Target, protoporphyrinogen IX dehydrogenase [quinone]: MKVLLLYTTHEKQTFKIMQRIENQLAGKCDCDVIELLPSTNIDLTKYQAVLLGCSIRYGFYSKVMKKFIDNNYQQLNKMRSGFFGVNVVARKPHKNTPETNSYTRKFLAKIAWQPTIKAVFAGALYYPKYNWFDRNMVRFIMWLGKGDTDVTKPIIEYTDWAKVDQFAELFYTQTYS

Starting minibinder, 72 residues: MKERAERILESMSEEELKRFMAEYKREFRASGGSLEGSYEVVKRELERLLGNKDPSEEAVKAFMIVLFEAIF

In silico complex, binder last:
């Protein structure tokens, strides 16, 4: 019936990844794409499957998402479900799985929910939208790196979209095959 | 070098990491966000974190990259 695509974001990229997944599911599932805010009310019983996505900032995944998971893990564990994290470390081939990406590994170790499938994706840097501190951090990395990490561009895309598409297909097949 | 910096950040409790990030952000603002000031802020934070008064330039640069990766 319906699939919930629930996300928190500090930047655009988590939302763009969810939109890409929604587009891959279009015509196959009836999807609700919802941003989880502290005021958001979700009735999980309306959905047959759920995908949760969030990004790190300053070393941690969203507390709002963690609180939602902690309050709902029993229902989430009964559903077909997926999780993806977004962080810049995931651009590295040796740190691009939930087990090898330390932020994602630590987060999953702290929760009682066991998602059916899980992934971690590299995000993007949206330089024009950063606050003063974040903007100056990017400028500083530019000063150090001379393009070694591609931080010199106004918008730097690290996301492996083929990996996102493969994850969306896996999520669909486990939900409706 | 990056691996050592990563282990340092990964070993911190949530409270320790929050305190570290808050102090780093405060000191970075106080420096005015200049490129030279940014290096000195990171160097000073690394010295405090490691108990080392004089980390190498390579160690400071590695730590800055790891901080960037933690923020984004």
């Amino acid at each position: 019936m319906k699939v919930l695509l629930l996300y928190t974001t500090h930047e655009k990229q988590t939302f763009k990844i969810m939109q890409r997944i929604e587009n891959q599911l279009a015509g196959k599932c009836d999807c609700d794409v919802i941003e989880l805010l502290p005021s958001t009310n979700i009735d999980l019983t309306k959905y047959q499957a759920v995908l949760l996505g969030c990004s790190i900032r300053y070393g941690f995944y969203s507390k709002v998402m963690k609180k939602f998971i902690d309050n709902n893990y029993q229902q989430l564990n009964k559903m077909r479900s997926g999780f993806f994290g977004v962080n810049v470390v995931a651009r590295k081939p040796h740190k691009n799985t939930p087990e090898t990406n330390s932020y994602t590994r630590k987060f999953l170790a702290k929760i009682a929910w066991q998602p059916t499938i899980k992934a971690v994706f590299a995000g993007a840097l949206y330089y024009p939208k950063y606050n003063w501190f974040d903007r100056n951090m990017v400028r500083f990395i530019m000063w150090l790196g001379k393009g070694d990490t591609d931080v010199t561009k106004p918008i730097i895309e690290y996301t492996d979209w083929a990996k996102v598409d493969q994850f969306a297909e896996l999520f669909y097949t486990q939900t409706y095959s | 070098m990056k691996e050592r910096a990563e282990r340092i950040l990964e070993s911190m409790s949530e409270e320790e990491l929050k305190r570290f990030m808050a102090e780093y952000k405060r000191e970075f603002r106080a420096s005015g966000g200049s490129l030279e000031g940014s290096y000195e802020v990171v160097k000073r934070e690394l010295e405090r974190l490691l108990g080392n008064k004089d980390p190498s330039e390579e160690a400071v640069k590695a730590f800055m990259i790891v901080l960037f990766e933690a923020i984004f």

The site on the target includes a hydrophobic helix running from W132 to L144, a pocket around V88 and L125, a loop from R57 to F60, and a basic patch of R91, K92 and K95. Every structure and binding outcome described here is computed rather than measured. Each step modifies the best design so far, called the parent sequence.

Step 1 changes F to M at position 28 and M to A at position 64. The phenylalanine rests on target W132, F133 and N136, and the old methionine on target L144. Predicted affinity increases, and both substitutions are kept. Binder M28 retains target W132 and F133, while binder A64 meets target F140. Less bulk may help the helices settle together, though neither change is tested alone.

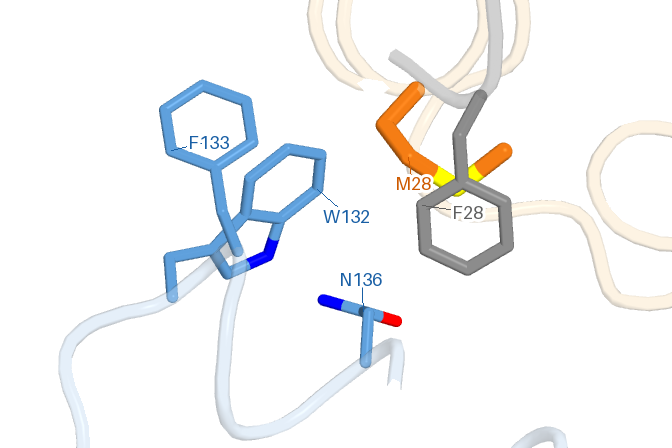
F to M at position 28 near target W132, F133 and N136, with the old side chain gray, the new one orange and target residues blue. Only one of the repeated predictions is pictured each time, with dashes for its possible hydrogen bonds; the text goes by what most predictions agree on, which may be fewer bonds.

Step 2 makes E to Y substitutions at positions 14 and 69. The first glutamate forms a salt bridge with target K63, the second with target R91 and K92. Predicted binding is weaker, so the parent sequence stays. The tyrosines touch the target, but the salt bridges vanish, as do backbone hydrogen bonds from binder A70 to target Y58 and G59. Aromatic packing seems a poor exchange for these polar links.

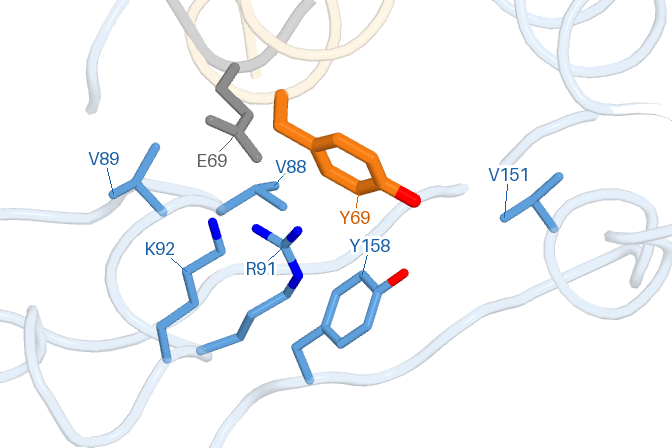
E to Y at position 69, with target V88, V89, R91 and K92.

Step 3 tries L to N at position 35, which lies against target R139, F140 and W143. Predicted affinity is about the same, and leucine stays. Asparagine still reaches both aromatic residues, perhaps enough to stand in for leucine here.

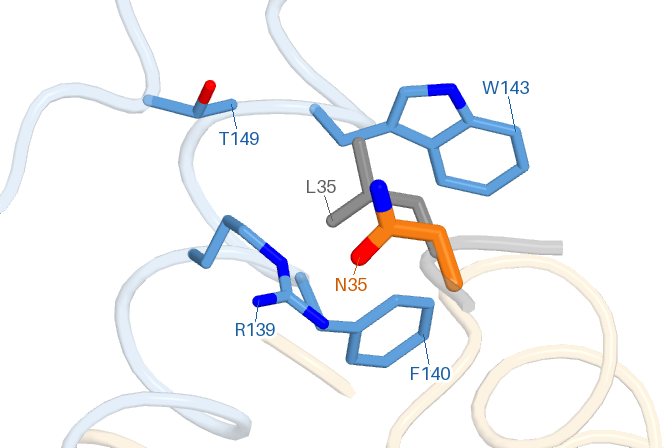
L to N at position 35, with target R139, F140 and W143.

Step 4 combines Y to G at position 39 with F to Y at position 68. The old tyrosine touches target F140, and the phenylalanine sits among target V88, L125 and I141. The variant is a far poorer predicted binder and is dropped. It cannot be placed reliably, so its contacts are unknown. Glycine may weaken its helix, or the added hydroxyl may be costly to bury.

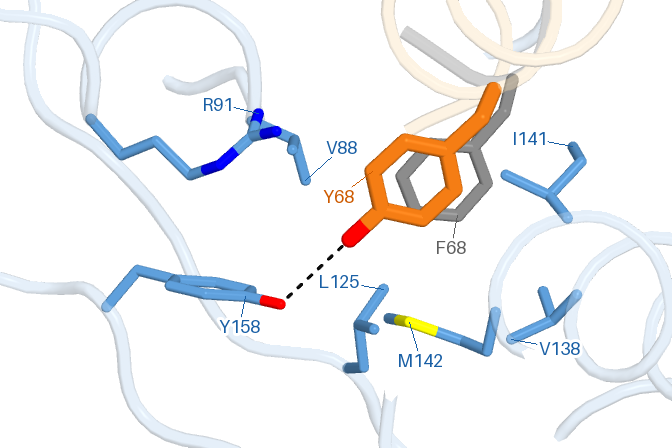
F to Y at position 68, with target V88, L125 and I141.

Step 5 changes Y to F at position 24 and K to F at position 61. The tyrosine hydrogen-bonds to the backbone of target F133 and M137, and the lysine leans on target L144. The pair is computed to be unfavorable and is discarded. The new rings touch target M137 and L144, respectively, but the hydrogen bonds are gone. The missing hydroxyl is one possible cause, and the extra hydrophobic surface at binder position 61 is another.

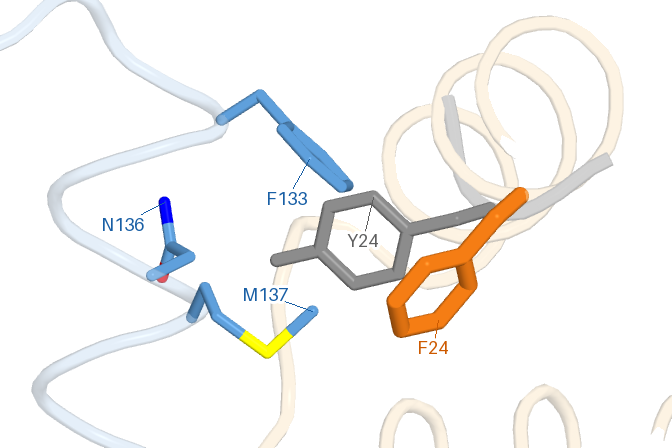
Y to F at position 24, with target F133, N136 and M137.

Step 6 is S to T at position 38, against target F140. Predicted binding is stronger, and threonine is carried forward. It touches the same ring, which its extra methyl may fit more snugly. Elsewhere, binder E10 gains a salt bridge to target K95, and binder K2 and K18 move away from like charges, so a broader adjustment may contribute.

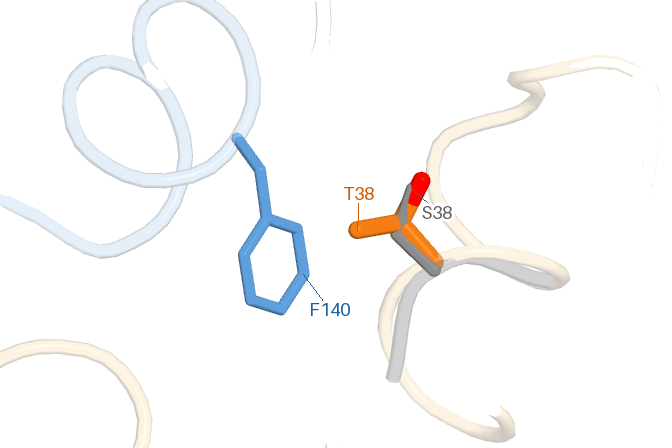
S to T at position 38, with target F140.

Step 7 tests K to V at position 25, which contacts target Y58 and F133. Predicted binding is essentially unchanged, and lysine remains. Valine meets the same rings, suggesting that this contact needs no charge.

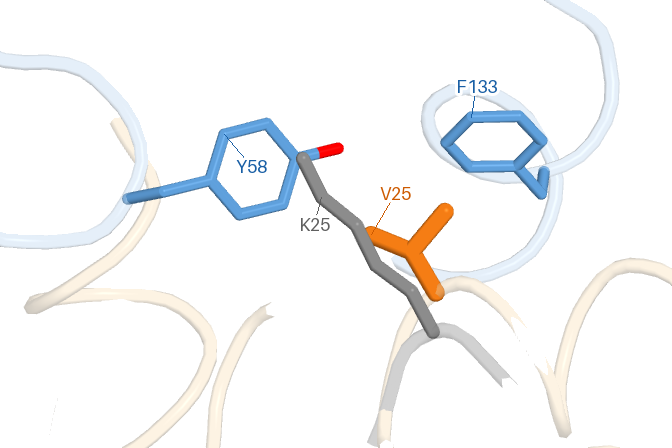
K to V at position 25, with target Y58 and F133.

Step 8 pairs E to F at position 6 with L to S at position 17. The glutamate bridges to target K95, and the leucine covers target G59 and F60. Predicted affinity decreases, and neither is kept. Phenylalanine finds target S102 and Y103, while serine touches only target F60. Target K95 loses its salt bridges to binder positions 6 and 10, so lost charge pairing and thinner packing are both plausible causes.

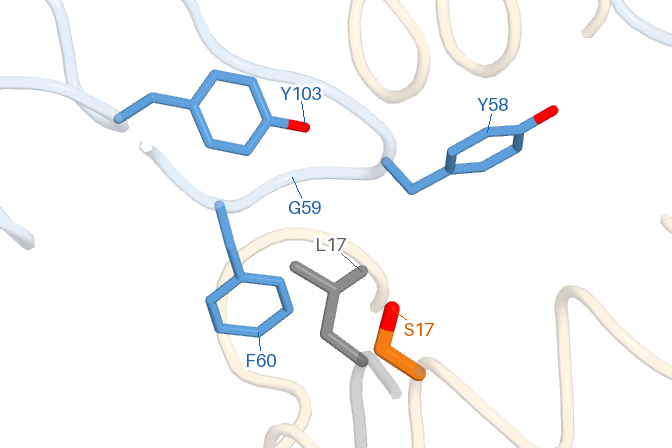
L to S at position 17, with target Y58, G59, F60 and Y103.

Step 9 changes K to M at position 61 and F to L at position 68. The lysine touches target L144, and the ring spans target V88, L125, M137 and I141. Predicted binding is much weaker, and the parent sequence stands. Methionine preserves the lysine's contact, but leucine reaches only target I141. An underfilled pocket is the likelier explanation, although the substitutions are not separated.

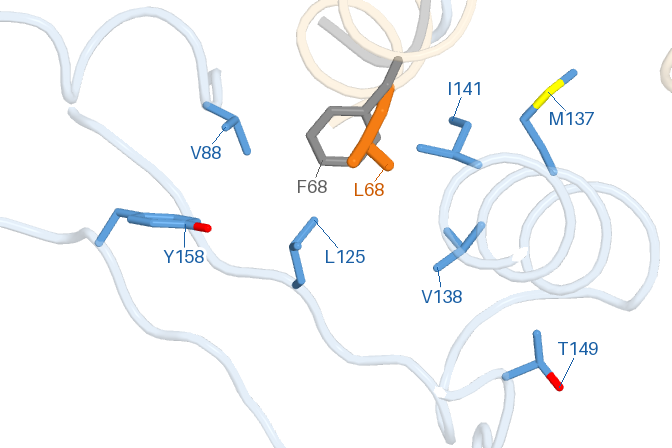
F to L at position 68, with target V88, L125, M137 and I141.

Step 10 repeats L to N at position 35, now alongside binder T38. The leucine again contacts target R139, F140 and W143. This variant is a poorer predicted binder and is set aside. Asparagine hydrogen-bonds to target R139, but binder E14 loses its salt bridge to target K110, and binder K18 and Y24 leave target F60 and Y58. These distant losses may outweigh the new bond.

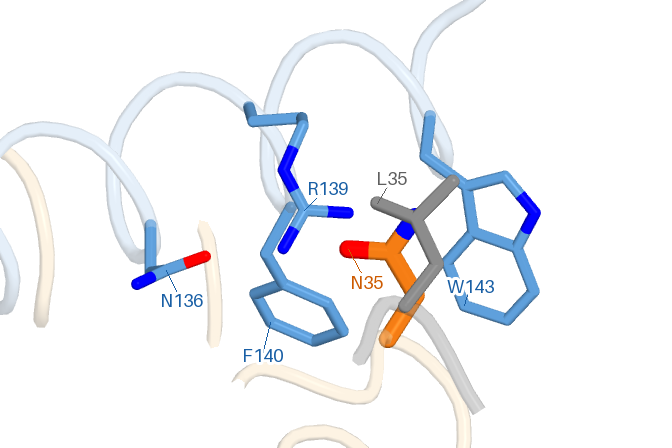
L to N at position 35, with target N136, R139, F140 and W143.

Step 11 is K to L at position 18, where lysine lies along target F60. Predicted affinity decreases, so lysine stays. Leucine finds no lasting contact with the target, probably because its shorter, branched chain lacks the reach.

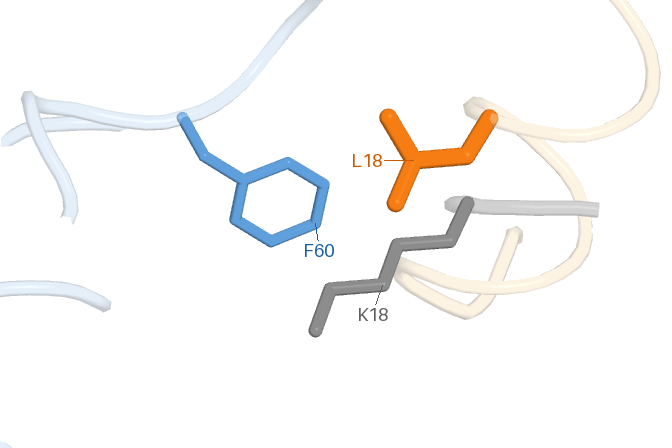
K to L at position 18, with target F60.

Step 12 joins L to N at position 35 with E to D at position 69. The leucine touches target R139, F140 and W143, while the glutamate touches target V89 and bridges to R91 and K92. The result is a better predicted binder and becomes the parent sequence. Asparagine holds both aromatic contacts, aspartate keeps both salt bridges, and binder V42 now meets target F140. Since asparagine alone is unfavorable in the same parent sequence, the gain probably depends on aspartate, whose shorter chain may fit the basic patch better.

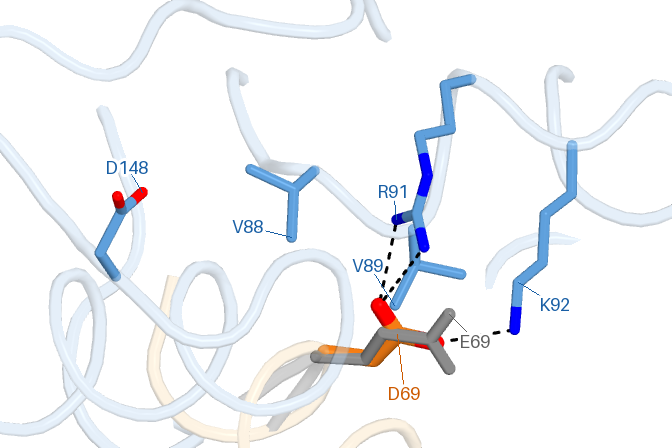
E to D at position 69, with target V89, R91 and K92.

Step 13 changes K to R at position 18 and A to I at position 70. The lysine contacts target F60, and the alanine touches target Y103 and shares a backbone hydrogen bond with target G59. Predicted affinity increases, and both are retained. Arginine stays on target F60, while isoleucine adds packing and a backbone hydrogen bond with target Y58. A firmer hold on this loop could come from either substitution.

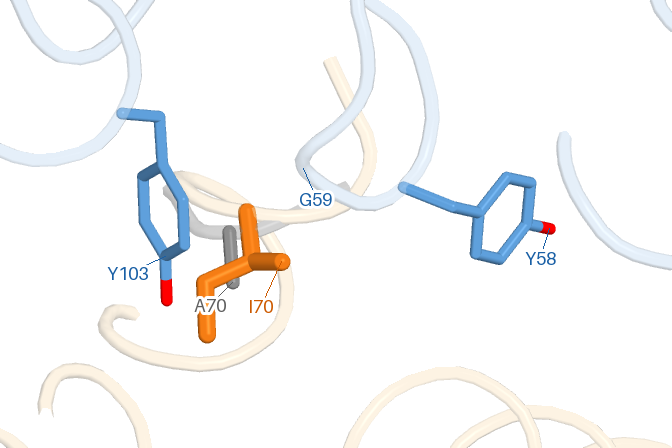
A to I at position 70, with target Y58, G59 and Y103.

Step 14 tries L to A at position 46, which has no consistent contact with the target. The substitution is computed to be favorable and is kept. Alanine also stays off the interface, though binder E6 gains a salt bridge to target K92 and binder Y39 reaches target W143. No direct contact explains the gain, which may reflect repacking within the binder.

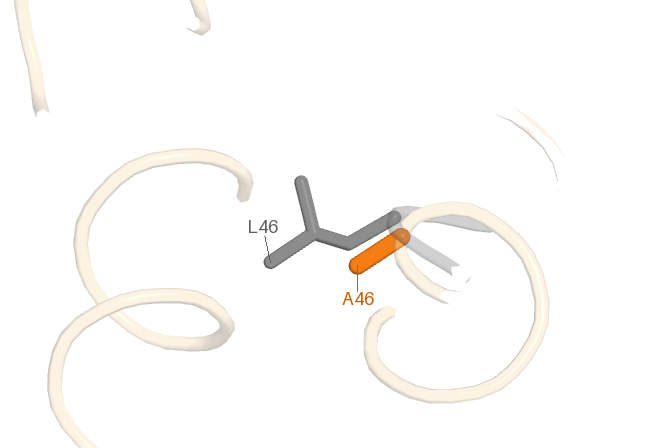
L to A at position 46, with no target residue near enough to draw.

Step 15 is R to L at position 29, where arginine only grazes target W132 and F133. Predicted affinity holds roughly level, and arginine remains. Leucine settles on both rings, but this added packing apparently counts for little.

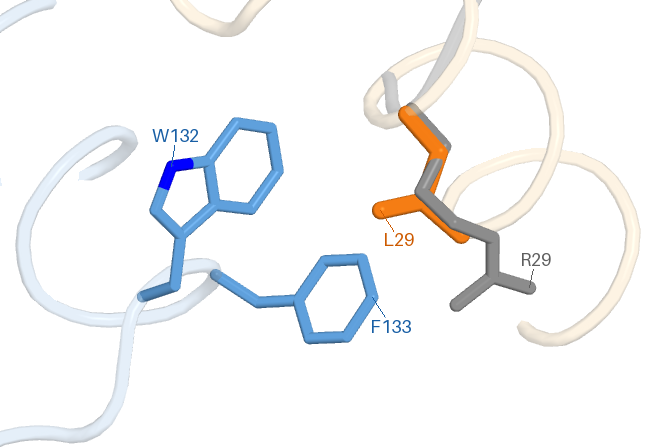
R to L at position 29, with target W132 and F133.

Step 16 tests A to L at position 64, facing target F140. Predicted affinity decreases sharply, and alanine stays. Leucine contacts target M137, F140 and I141, while binder Y39 loses target W143 and L144. Its bulk probably wedges the helices apart, consistent with the earlier gain when methionine leaves this position.

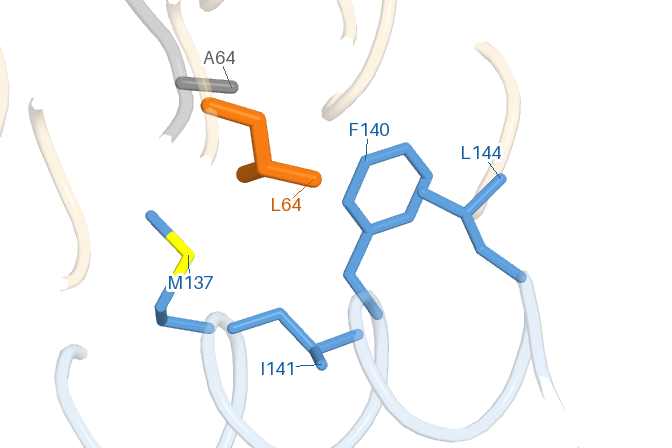
A to L at position 64, with target M137, F140, I141 and L144.

Step 17 changes E to H at position 10. The glutamate bridges to target K95, touches target S102 and Y103, and makes a backbone hydrogen bond with target K106. Predicted binding is weaker, and glutamate is retained. Histidine keeps only target Y103 and K106, which suggests that the negative charge matters.

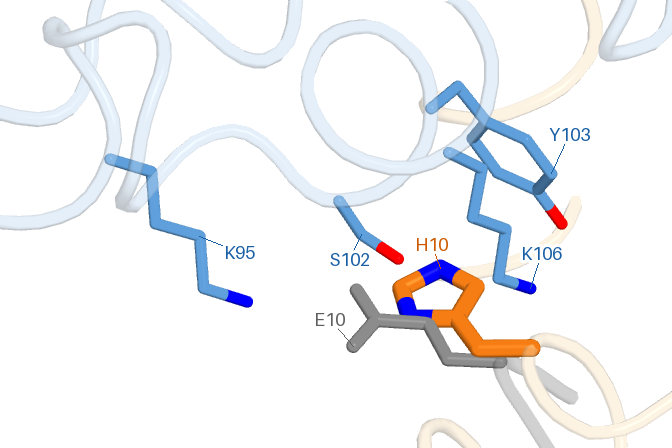
E to H at position 10, with target K95, S102, Y103 and K106.

The best design, from step 14, has a confidently modelled interface and is a far better predicted binder than the start: MKERAERILESMSEEELRRFMAEYKREMRASGGSNEGTYEVVKREAERLLGNKDPSEEAVKAFAIVLFDIIF

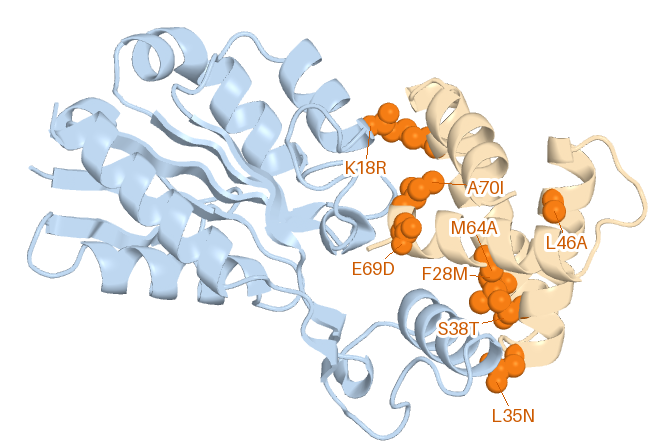
The final complex, with the target pale blue, the binder pale orange and side chains that differ from the start as orange spheres.

The predictions favor a binder anchored by its C-terminal end. Binder F68 and F72 fill the pocket around target V88 and L125, while binder I70 and I71 pair their backbones with the loop at target Y58. Acidic side chains at binder positions 6, 10, 14 and 69 complement the target's basic residues, with aspartate preferred at 69. A long side chain at binder position 18 reaches target F60.

Along the target's hydrophobic helix, the models favor compact residues at binder positions 38 and 64, threonine and alanine, with tyrosines retained at 24 and 39. Alanine is also preferred away from the interface at 46. The predictions argue against bulk at 64, leucine at 18 and loss of the acid at 10. On the less certain evidence of paired substitutions, they also discourage replacing the other acids with aromatics, or shrinking or hydroxylating binder F68.